Interviewer: The target is a thioesterase from Actinomycetota: MNLESVRGAVGMAAMTVRPADTSVAQALNDLPILATPTLLSIFEGACTAALAEHLGTGETSVTTDFAITVHASVGVGGEIRAHATCIDVEGQVCKFNVEVHHVNKLIASGSLDRKMVDRVSFAARIAAESMSKD

The starting minibinder is: MSAEELIEEMSRLALASLEKNARWLRENGVETERRGNVIRISFPVMLEVEDAAGRERVVPGTILLKLRREDGRSFISVVLEPDRPVN

Computed backbone of the complex, before any changes:
């Protein structure tokens, strides 16, 4: 992969909030609003989309750092749209700015780091760790 | 309209309803193609690029959006390239 070509890459992800996506449905509080962990998942989706055309054979990415500020809530039926932009590359880490909006209202924003890894090596390490419980 | 504004508008239309908006897209020079669970949307744009001598040029290019839907979510990947190599 040419890491310099990934600087400026853009990806997007969208969803409509379903009842199962709410904090109350996930036992996180008693509010029928978008669960905060779901923000990380949609931001990761946007980052993955941004990287999709830049990853080589056998490459994938994992999140190694993030910081998210929640500005507003959204309820069931709300459509949200996330953007991720790669603003810098340090070694094998792509640093993203992320934002998600409902219509024109900013719901959450922040940063997310994705480390590019070899899929097979990473999976093998995880499998070996699971087998060595002793 | 800037390329960035075009990307945002086309992404919004694709996320909302590609089938409902397909006629409008074709009438505005936007090519669409379905390959499995991926829909490719391409349209022409004029790009500001820097040549090998460091001079700015405006050249024809293409914005390609790849829309994928999975598990109730939609994802868009963006590719922006000149139509010919820049020397």
């Amino acid at each position: 992969m040419n890491l310099e070509s990934v600087r400026g890459a853009v990806g997007m992800a969208a969803m409509t909030v379903r009842p199962a996506d709410t904090s109350v449905a996930q036992a996180l509080n008693d509010l029928p609003i978008l669960a905060t962990p779901t923000l990380l998942s949609i931001f990761e989706g946007a980052c993955t989309a941004a990287l999709a055309e830049h990853l080589g054979t056998g490459e994938t990415s994992v999140t190694t750092d993030f910081a998210i500020t929640v500005h507003a809530s959204v309820g069931v039926g709300g459509e949200i749209r996330a953007h991720a932009t790669c603003i810098d590359v340090e070694g094998q880490v792509c640093k993203f700015n992320v934002e998600v909006h409902h219509v024109n209202k900013l719901i959450a924003s922040g940063s997310l780091d994705r480390k590019m890894v070899d899929r097979v090596s990473f999976a093998a390490r995880i499998a070996a760790e699971s087998m060595s419980k002793d | 309209m800037s390329a960035e504004e075009l990307i945002e508008e086309m992404s919004r239309l694709a996320l909302a309803s590609l089938e409902k908006n397909a006629r409008w897209l074709r009438e505005n020079g936007v090519e669409t193609e379905r390959r499995g669970n991926v829909i490719r949307i391409s349209f022409p744009v004029m790009l500001e690029v820097e040549d090998a001598a460091g001079r700015e040029r405006v050249v024809p290019g293409t914005i390609l959006l790849k829309l994928r839907r999975e598990d109730g979510r939609s994802f868009i990947s963006v590719v922006l390239e000149p139509d010919r190599p820049v020397n």

Designer: Every structure and binding outcome here is inferred by computation, not observed.

Interviewer: Does editing the binder from S to I at position 77 leave affinity intact?

Designer: No, predicted affinity drops sharply. This serine on the binder's fourth strand hydrogen-bonds to the backbone of target A49. Isoleucine is bulkier and has no hydroxyl, which may explain why no reliable complex emerges.

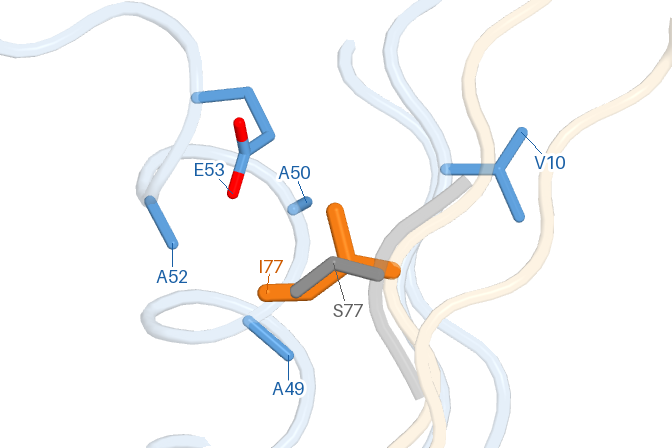
S to I at position 77 on the earlier pose near target A49 and E53, with old side chains gray, new ones orange and target residues blue. Here and below, any dashes link polar atoms that lie close in one sampled model; some don't hold up in repeat predictions, and the text doesn't count them.

Interviewer: Do R to P at position 12, S to D at 74 and S to T at 77 make a weaker binder?

Designer: Yes, much weaker in the prediction, with no dependable pose. Proline removes a like charge near target R81 but may disrupt the binder's first helix. The other edits alter strand residues bonded to target A14 and A49, so blame is unclear.

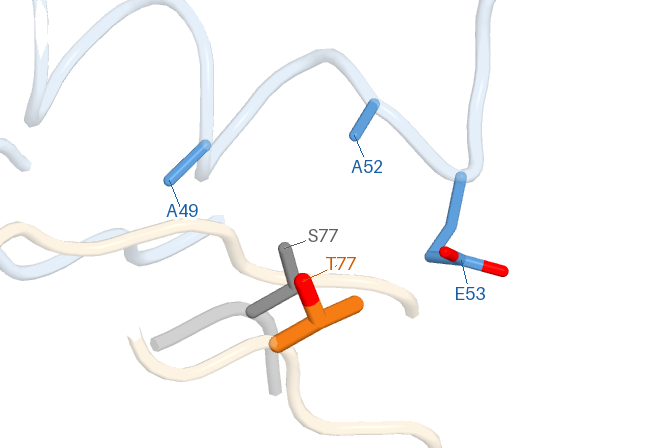
S to T at position 77 on the earlier pose, near target A49, A52 and E53.

Interviewer: With L to F at position 15, F to W at 75 and I to K at 76, should we expect improvement?

Designer: No, expect a steep decline. Binder loop residue L15 rests against target A14, binder F75 against target A13 and G45, and binder I76 pairs backbones with target M12. Larger rings might crowd that surface, though the placement is too uncertain to tell.

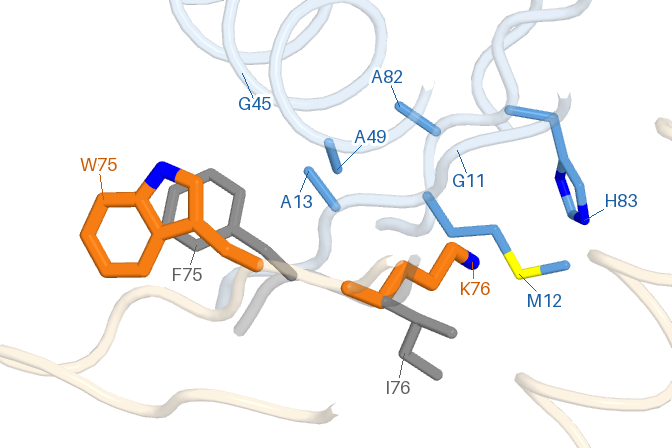
F to W at position 75 and I to K at 76 on the earlier pose, near target M12, A13 and G45.

Interviewer: Is I to V at position 7, with L to K at 15 and R to H at 73, an upgrade over the incumbent?

Designer: No, it's a large predicted downgrade, without a clear pose. Binder I7 only grazes target M12, but the strand's R73 lies along target M15 and hydrogen-bonds to target S41. Histidine may fall short, or lysine may spoil the nonpolar contact at 15.

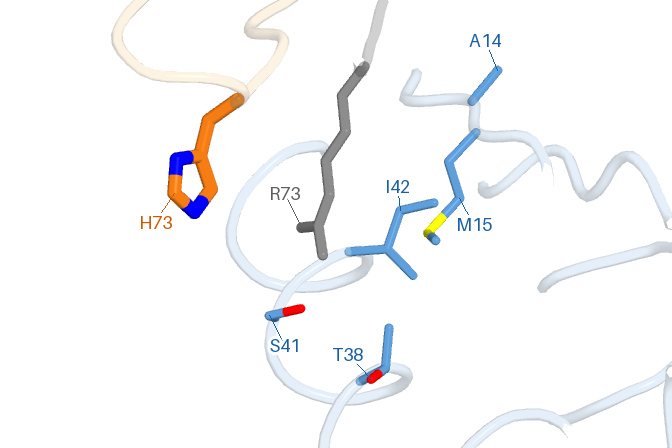
R to H at position 73 on the earlier pose, near target M15 and S41.

Interviewer: Does S to F at position 74 reduce the binder's hold?

Designer: Yes, the modelled hold is reduced and the pose becomes uncertain. The serine bonds backbone to backbone with target A14. Phenylalanine could in principle do that too, so perhaps its bulk interferes.

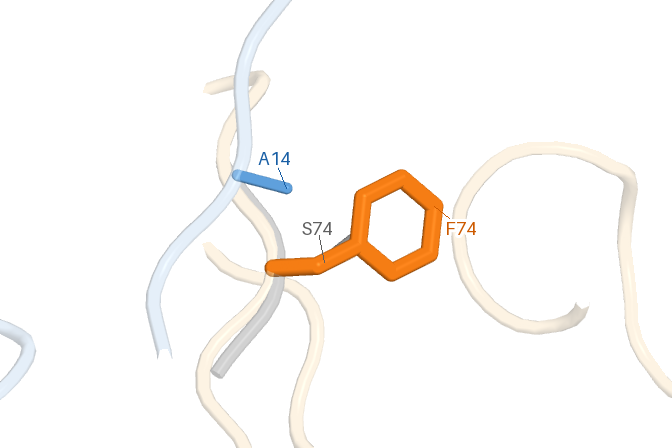
S to F at position 74, beside target A14.

Interviewer: Do A to S at position 16, I to L at 63 and S to V at 74 leave affinity intact?

Designer: Yes, predicted affinity is about the same, so the incumbent stays. Binder positions 16 and 63 make no steady target contact either way. V74 keeps the backbone bond to target A14, suggesting a modest side chain suffices. New contacts with target M12, M15 and R81 bring no net gain.

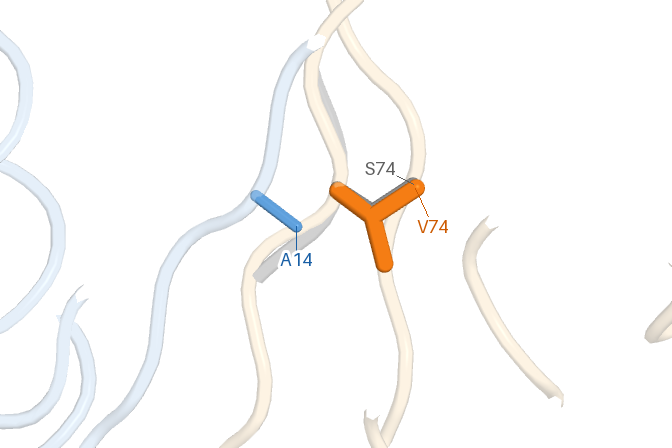
S to V at position 74, beside target A14.

Interviewer: Would R to M at position 73, F to Y at 75 and I to L at 76 make a weaker binder?

Designer: Yes, a weaker one is predicted, with no settled pose. Methionine cannot replace arginine's hydrogen bond to target S41, and tyrosine adds a hydroxyl to the ring that covered target A13 and G45. Either could matter, as could reshaping the residue paired with target M12.

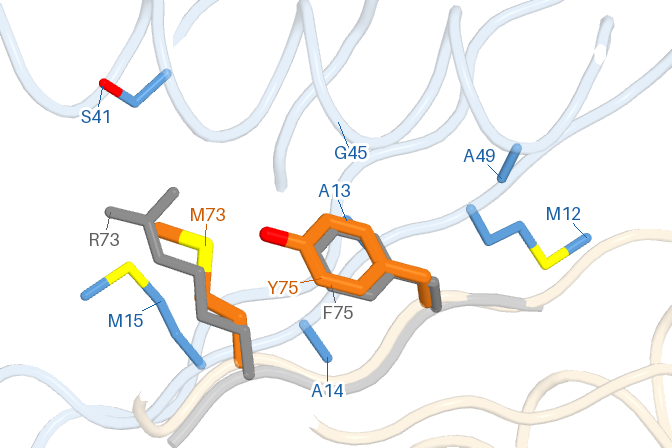
R to M at position 73 and F to Y at 75, near target A13, M15, S41 and G45.

Interviewer: If we introduce S to D at position 11, S to R at 42 and F to H at 43, should the binder improve?

Designer: No, expect a large decline and no trustworthy pose. Binder S11, in the first helix, touches target M12. The other two sit on the second strand without steady target contacts and might affect the fold. This candidate cannot separate their effects.

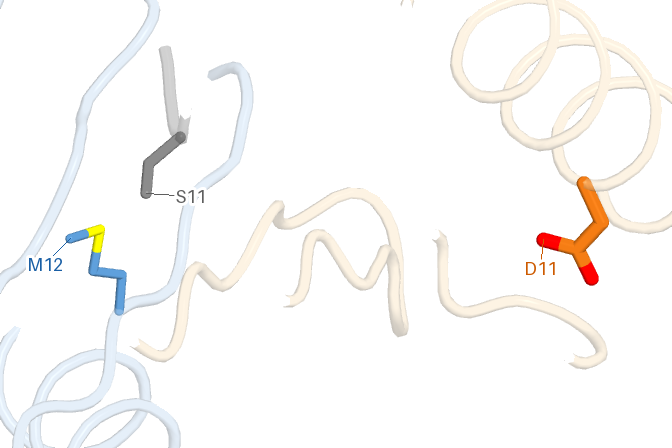
S to D at position 11 on the earlier pose, beside target M12.

Interviewer: Is S to D at position 11 an upgrade alongside R to T at 40 and V to T at 79?

Designer: No, it's a severe computed downgrade, again with uncertain placement. Binder R40 has no steady target contact, while V79, on the fourth strand, leans against target E53. Threonine makes that contact more polar. Aspartate features in both candidates, but never alone.

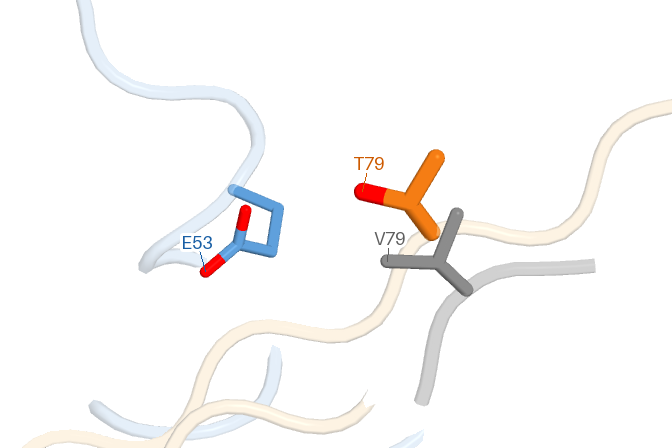
V to T at position 79 on the earlier pose, beside target E53.

Interviewer: Do E to H at position 8, F to I at 75 and S to Y at 77 loosen the hold?

Designer: Yes, the predicted hold is far looser, and no convincing complex forms. The edits replace the binder helix's hydrogen-bond partner for target H83, the ring over target G45 and the small serine at target A49. Any could contribute.

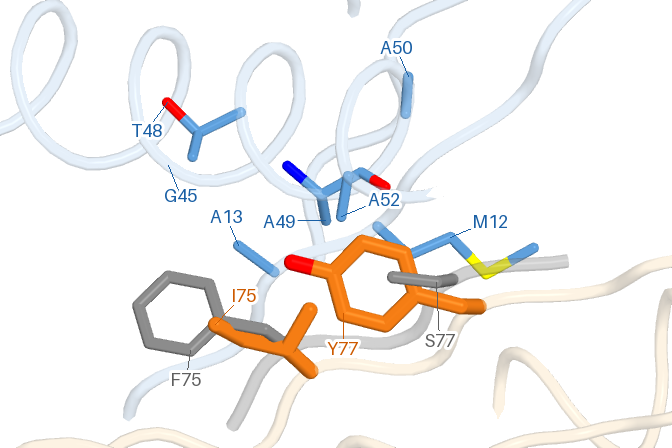
F to I at position 75 and S to Y at 77 on the earlier pose, near target A13, G45 and A49.

Interviewer: Does affinity survive K to Q at position 66, R to D at 73 and V to L at 79?

Designer: No, predicted affinity falls heavily and the pose is unresolved. Glutamine cannot keep the salt bridge from binder K66, on the third strand, to target E53. Leucine enlarges another contact with that glutamate, and aspartate lacks arginine's reach along target M15.

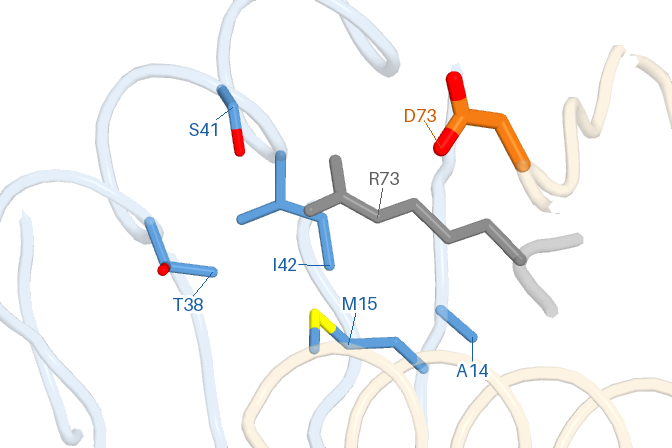
R to D at position 73 on the earlier pose, near target M15 and S41.

Interviewer: Does K to E at position 66 alone make a weaker binder?

Designer: Yes, far weaker by computation, with no reliable placement. Attraction to target E53 presumably becomes repulsion, which suggests that this position needs its positive charge.

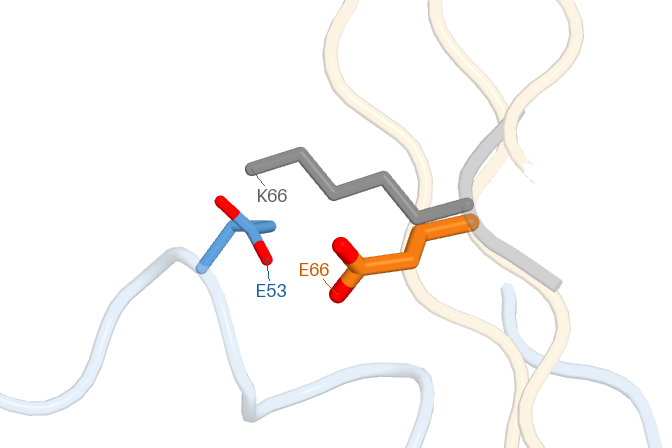
K to E at position 66 on the earlier pose, beside target E53.

Interviewer: Should we expect improvement from A to E at position 22?

Designer: Yes, improvement is expected, and this candidate becomes the incumbent. The position lies in the binder's second helix, and neither residue steadily touches the target, so contacts don't explain the gain.

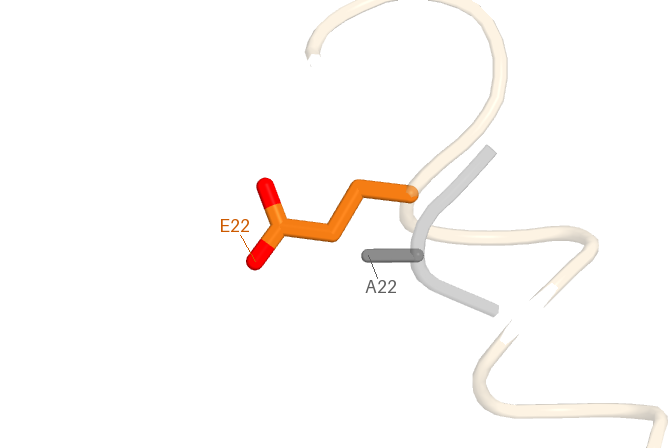
A to E at position 22, with no target residue close enough to draw.

Interviewer: Is S to D at position 11, with F to H at 43 and G to D at 72, an upgrade?

Designer: Yes, it's a large predicted upgrade, and all three carry forward. Binder D11 keeps contact with target M12 and adds hydrogen bonds to target H83 and, through a backbone link, R81. In the binder's loop, G72 only brushed target A14 and M15; D72 reaches positively charged target R18, though target D21 puts a like charge nearby. Binder H43 makes no steady contact.

Elsewhere, binder I7, R12 and L15 gain contacts, while K66 loses its packing against target E53. The edits at 11 and 43 both appeared in a much poorer candidate, so context evidently matters, and no single edit earns the credit.

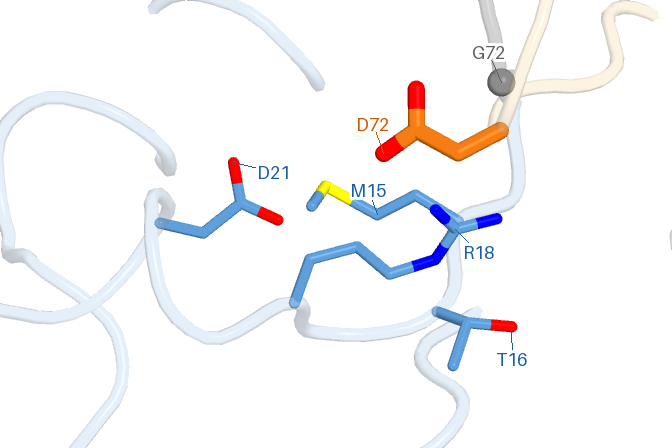
G to D at position 72, near target M15, R18 and D21.

Interviewer: Do L to R at position 64, D to G at 71 and I to R at 76 reduce the hold?

Designer: No, the modelled hold becomes firmer, giving a new incumbent. Binder R76 keeps isoleucine's backbone bond and packing with target M12, plausibly using its long nonpolar stem. Positions 64 and 71, in the third strand and a loop, make no steady contact before or after, and binder I7 loses touch with target M12. The contacts leave the gain unexplained.

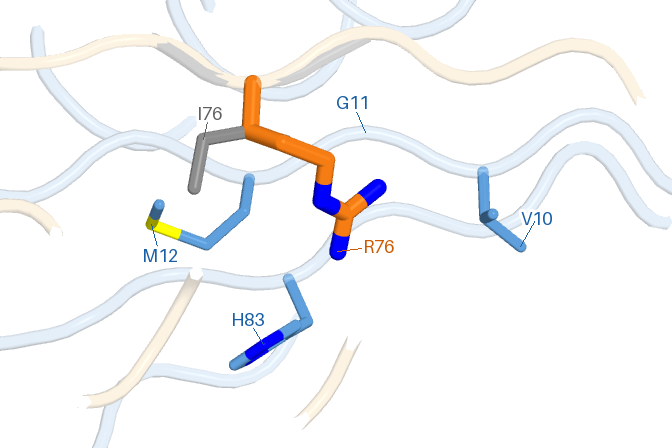
I to R at position 76, near target V10, M12 and H83.

Interviewer: Does V to Y at position 78 leave affinity intact?

Designer: No, predicted affinity drops. On the binder's fourth strand, tyrosine presses against target V10, which valine only skimmed, but neighbouring binder S77 loses its hydrogen bond to target A49. The added contact seems not to repay that loss.

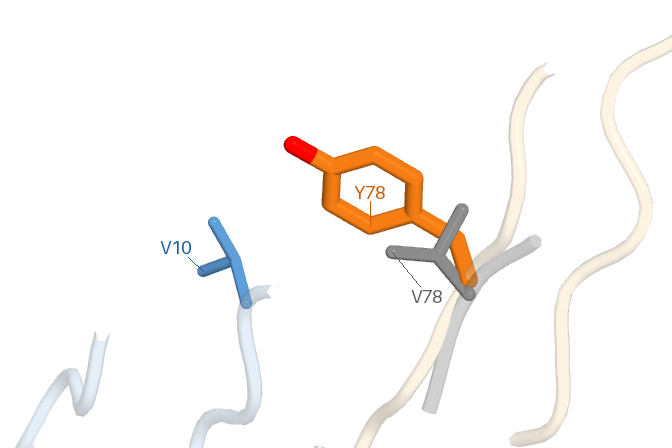
V to Y at position 78, beside target V10.

Interviewer: Do A to P at position 14, R to K at 73 and S to E at 77 weaken the binder?

Designer: Yes, greatly in the prediction, leaving no credible pose. Proline constrains a binder loop that lightly touches target M12 and A14. Lysine keeps the charge but may not match arginine's fit against target M15, I42 and S41. Glutamate is a poor substitute for serine's hydrogen-bond donor at target A49.

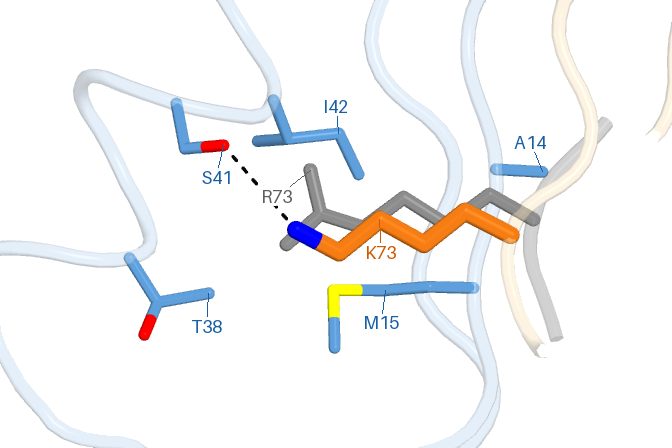
R to K at position 73, near target M15, S41 and I42.

Interviewer: If we introduce F to E at position 75, should the binder improve?

Designer: No, expect a steep decline. The contacts with target A13 and G45 vanish, the pose shifts, and binder R73 leaves target I42. Those small target residues probably offer a flat, nonpolar surface that suits a ring and cannot compensate a charge.

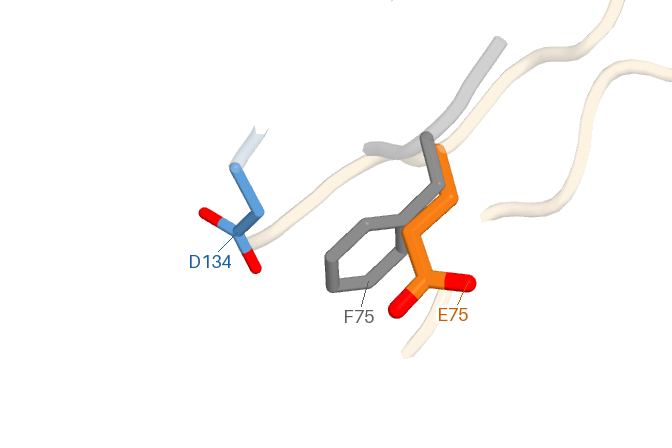
F to E at position 75, with the old binder laid onto the new pose and target D134 drawn.

Interviewer: Is D to E at position 11 an upgrade over the incumbent?

Designer: No, it's a large predicted downgrade. Glutamate keeps the hydrogen bonds to target R81 and H83 and now lies against R81, but loses contact with target M12. The charge is unchanged, so the extra length probably spoils the fit.

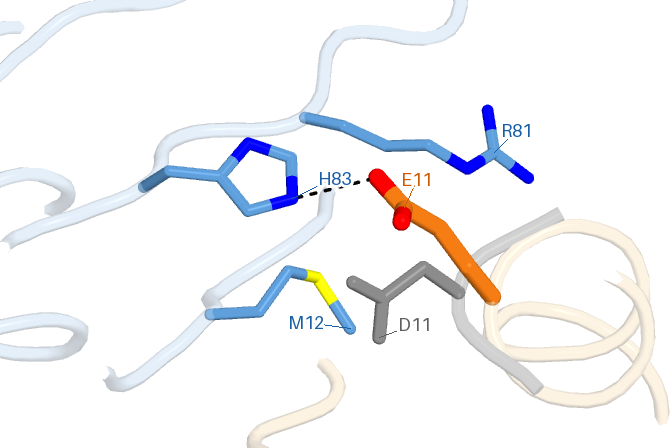
D to E at position 11, near target M12, R81 and H83.

Interviewer: Which design is best overall?

Designer: The incumbent, predicted to bind far better than the start, with a confidently modelled interface. It carries D11, E22, H43, R64, G71, D72 and R76: MSAEELIEEMDRLALASLEKNERWLRENGVETERRGNVIRISHPVMLEVEDAAGRERVVPGTIRLKLRREGDRSFRSVVLEPDRPVN

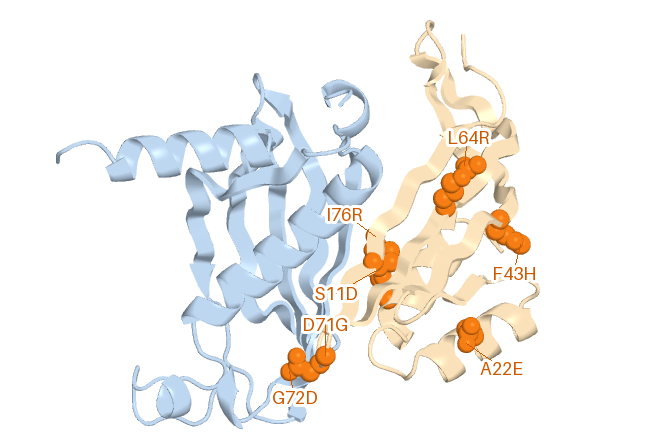
The final complex, with the target pale blue, the binder pale orange and side chains that differ from the start as orange spheres.

Interviewer: What does this target want from a binder?

Designer: The predictions favor a strand pairing with target M12 and A14 through the backbones of binder positions 76 and 74, with a modest side chain at 74. Along that strand, they favor arginine at 73 for target M15, S41 and I42, phenylalanine at 75 over target A13 and G45, and serine at 77 for the backbone of target A49.

Around it, they favor binder K66 and V79 against target E53, binder L15 against target A14, M15 and E79, and a short aspartate at 11 for target M12, R81 and H83. Binder D72 adds a salt bridge to target R18, though its contribution is never isolated.

The single edits argue against bulk at binder positions 74, 77 and 78, negative charge at 66 or 75, and lengthening the aspartate at 11.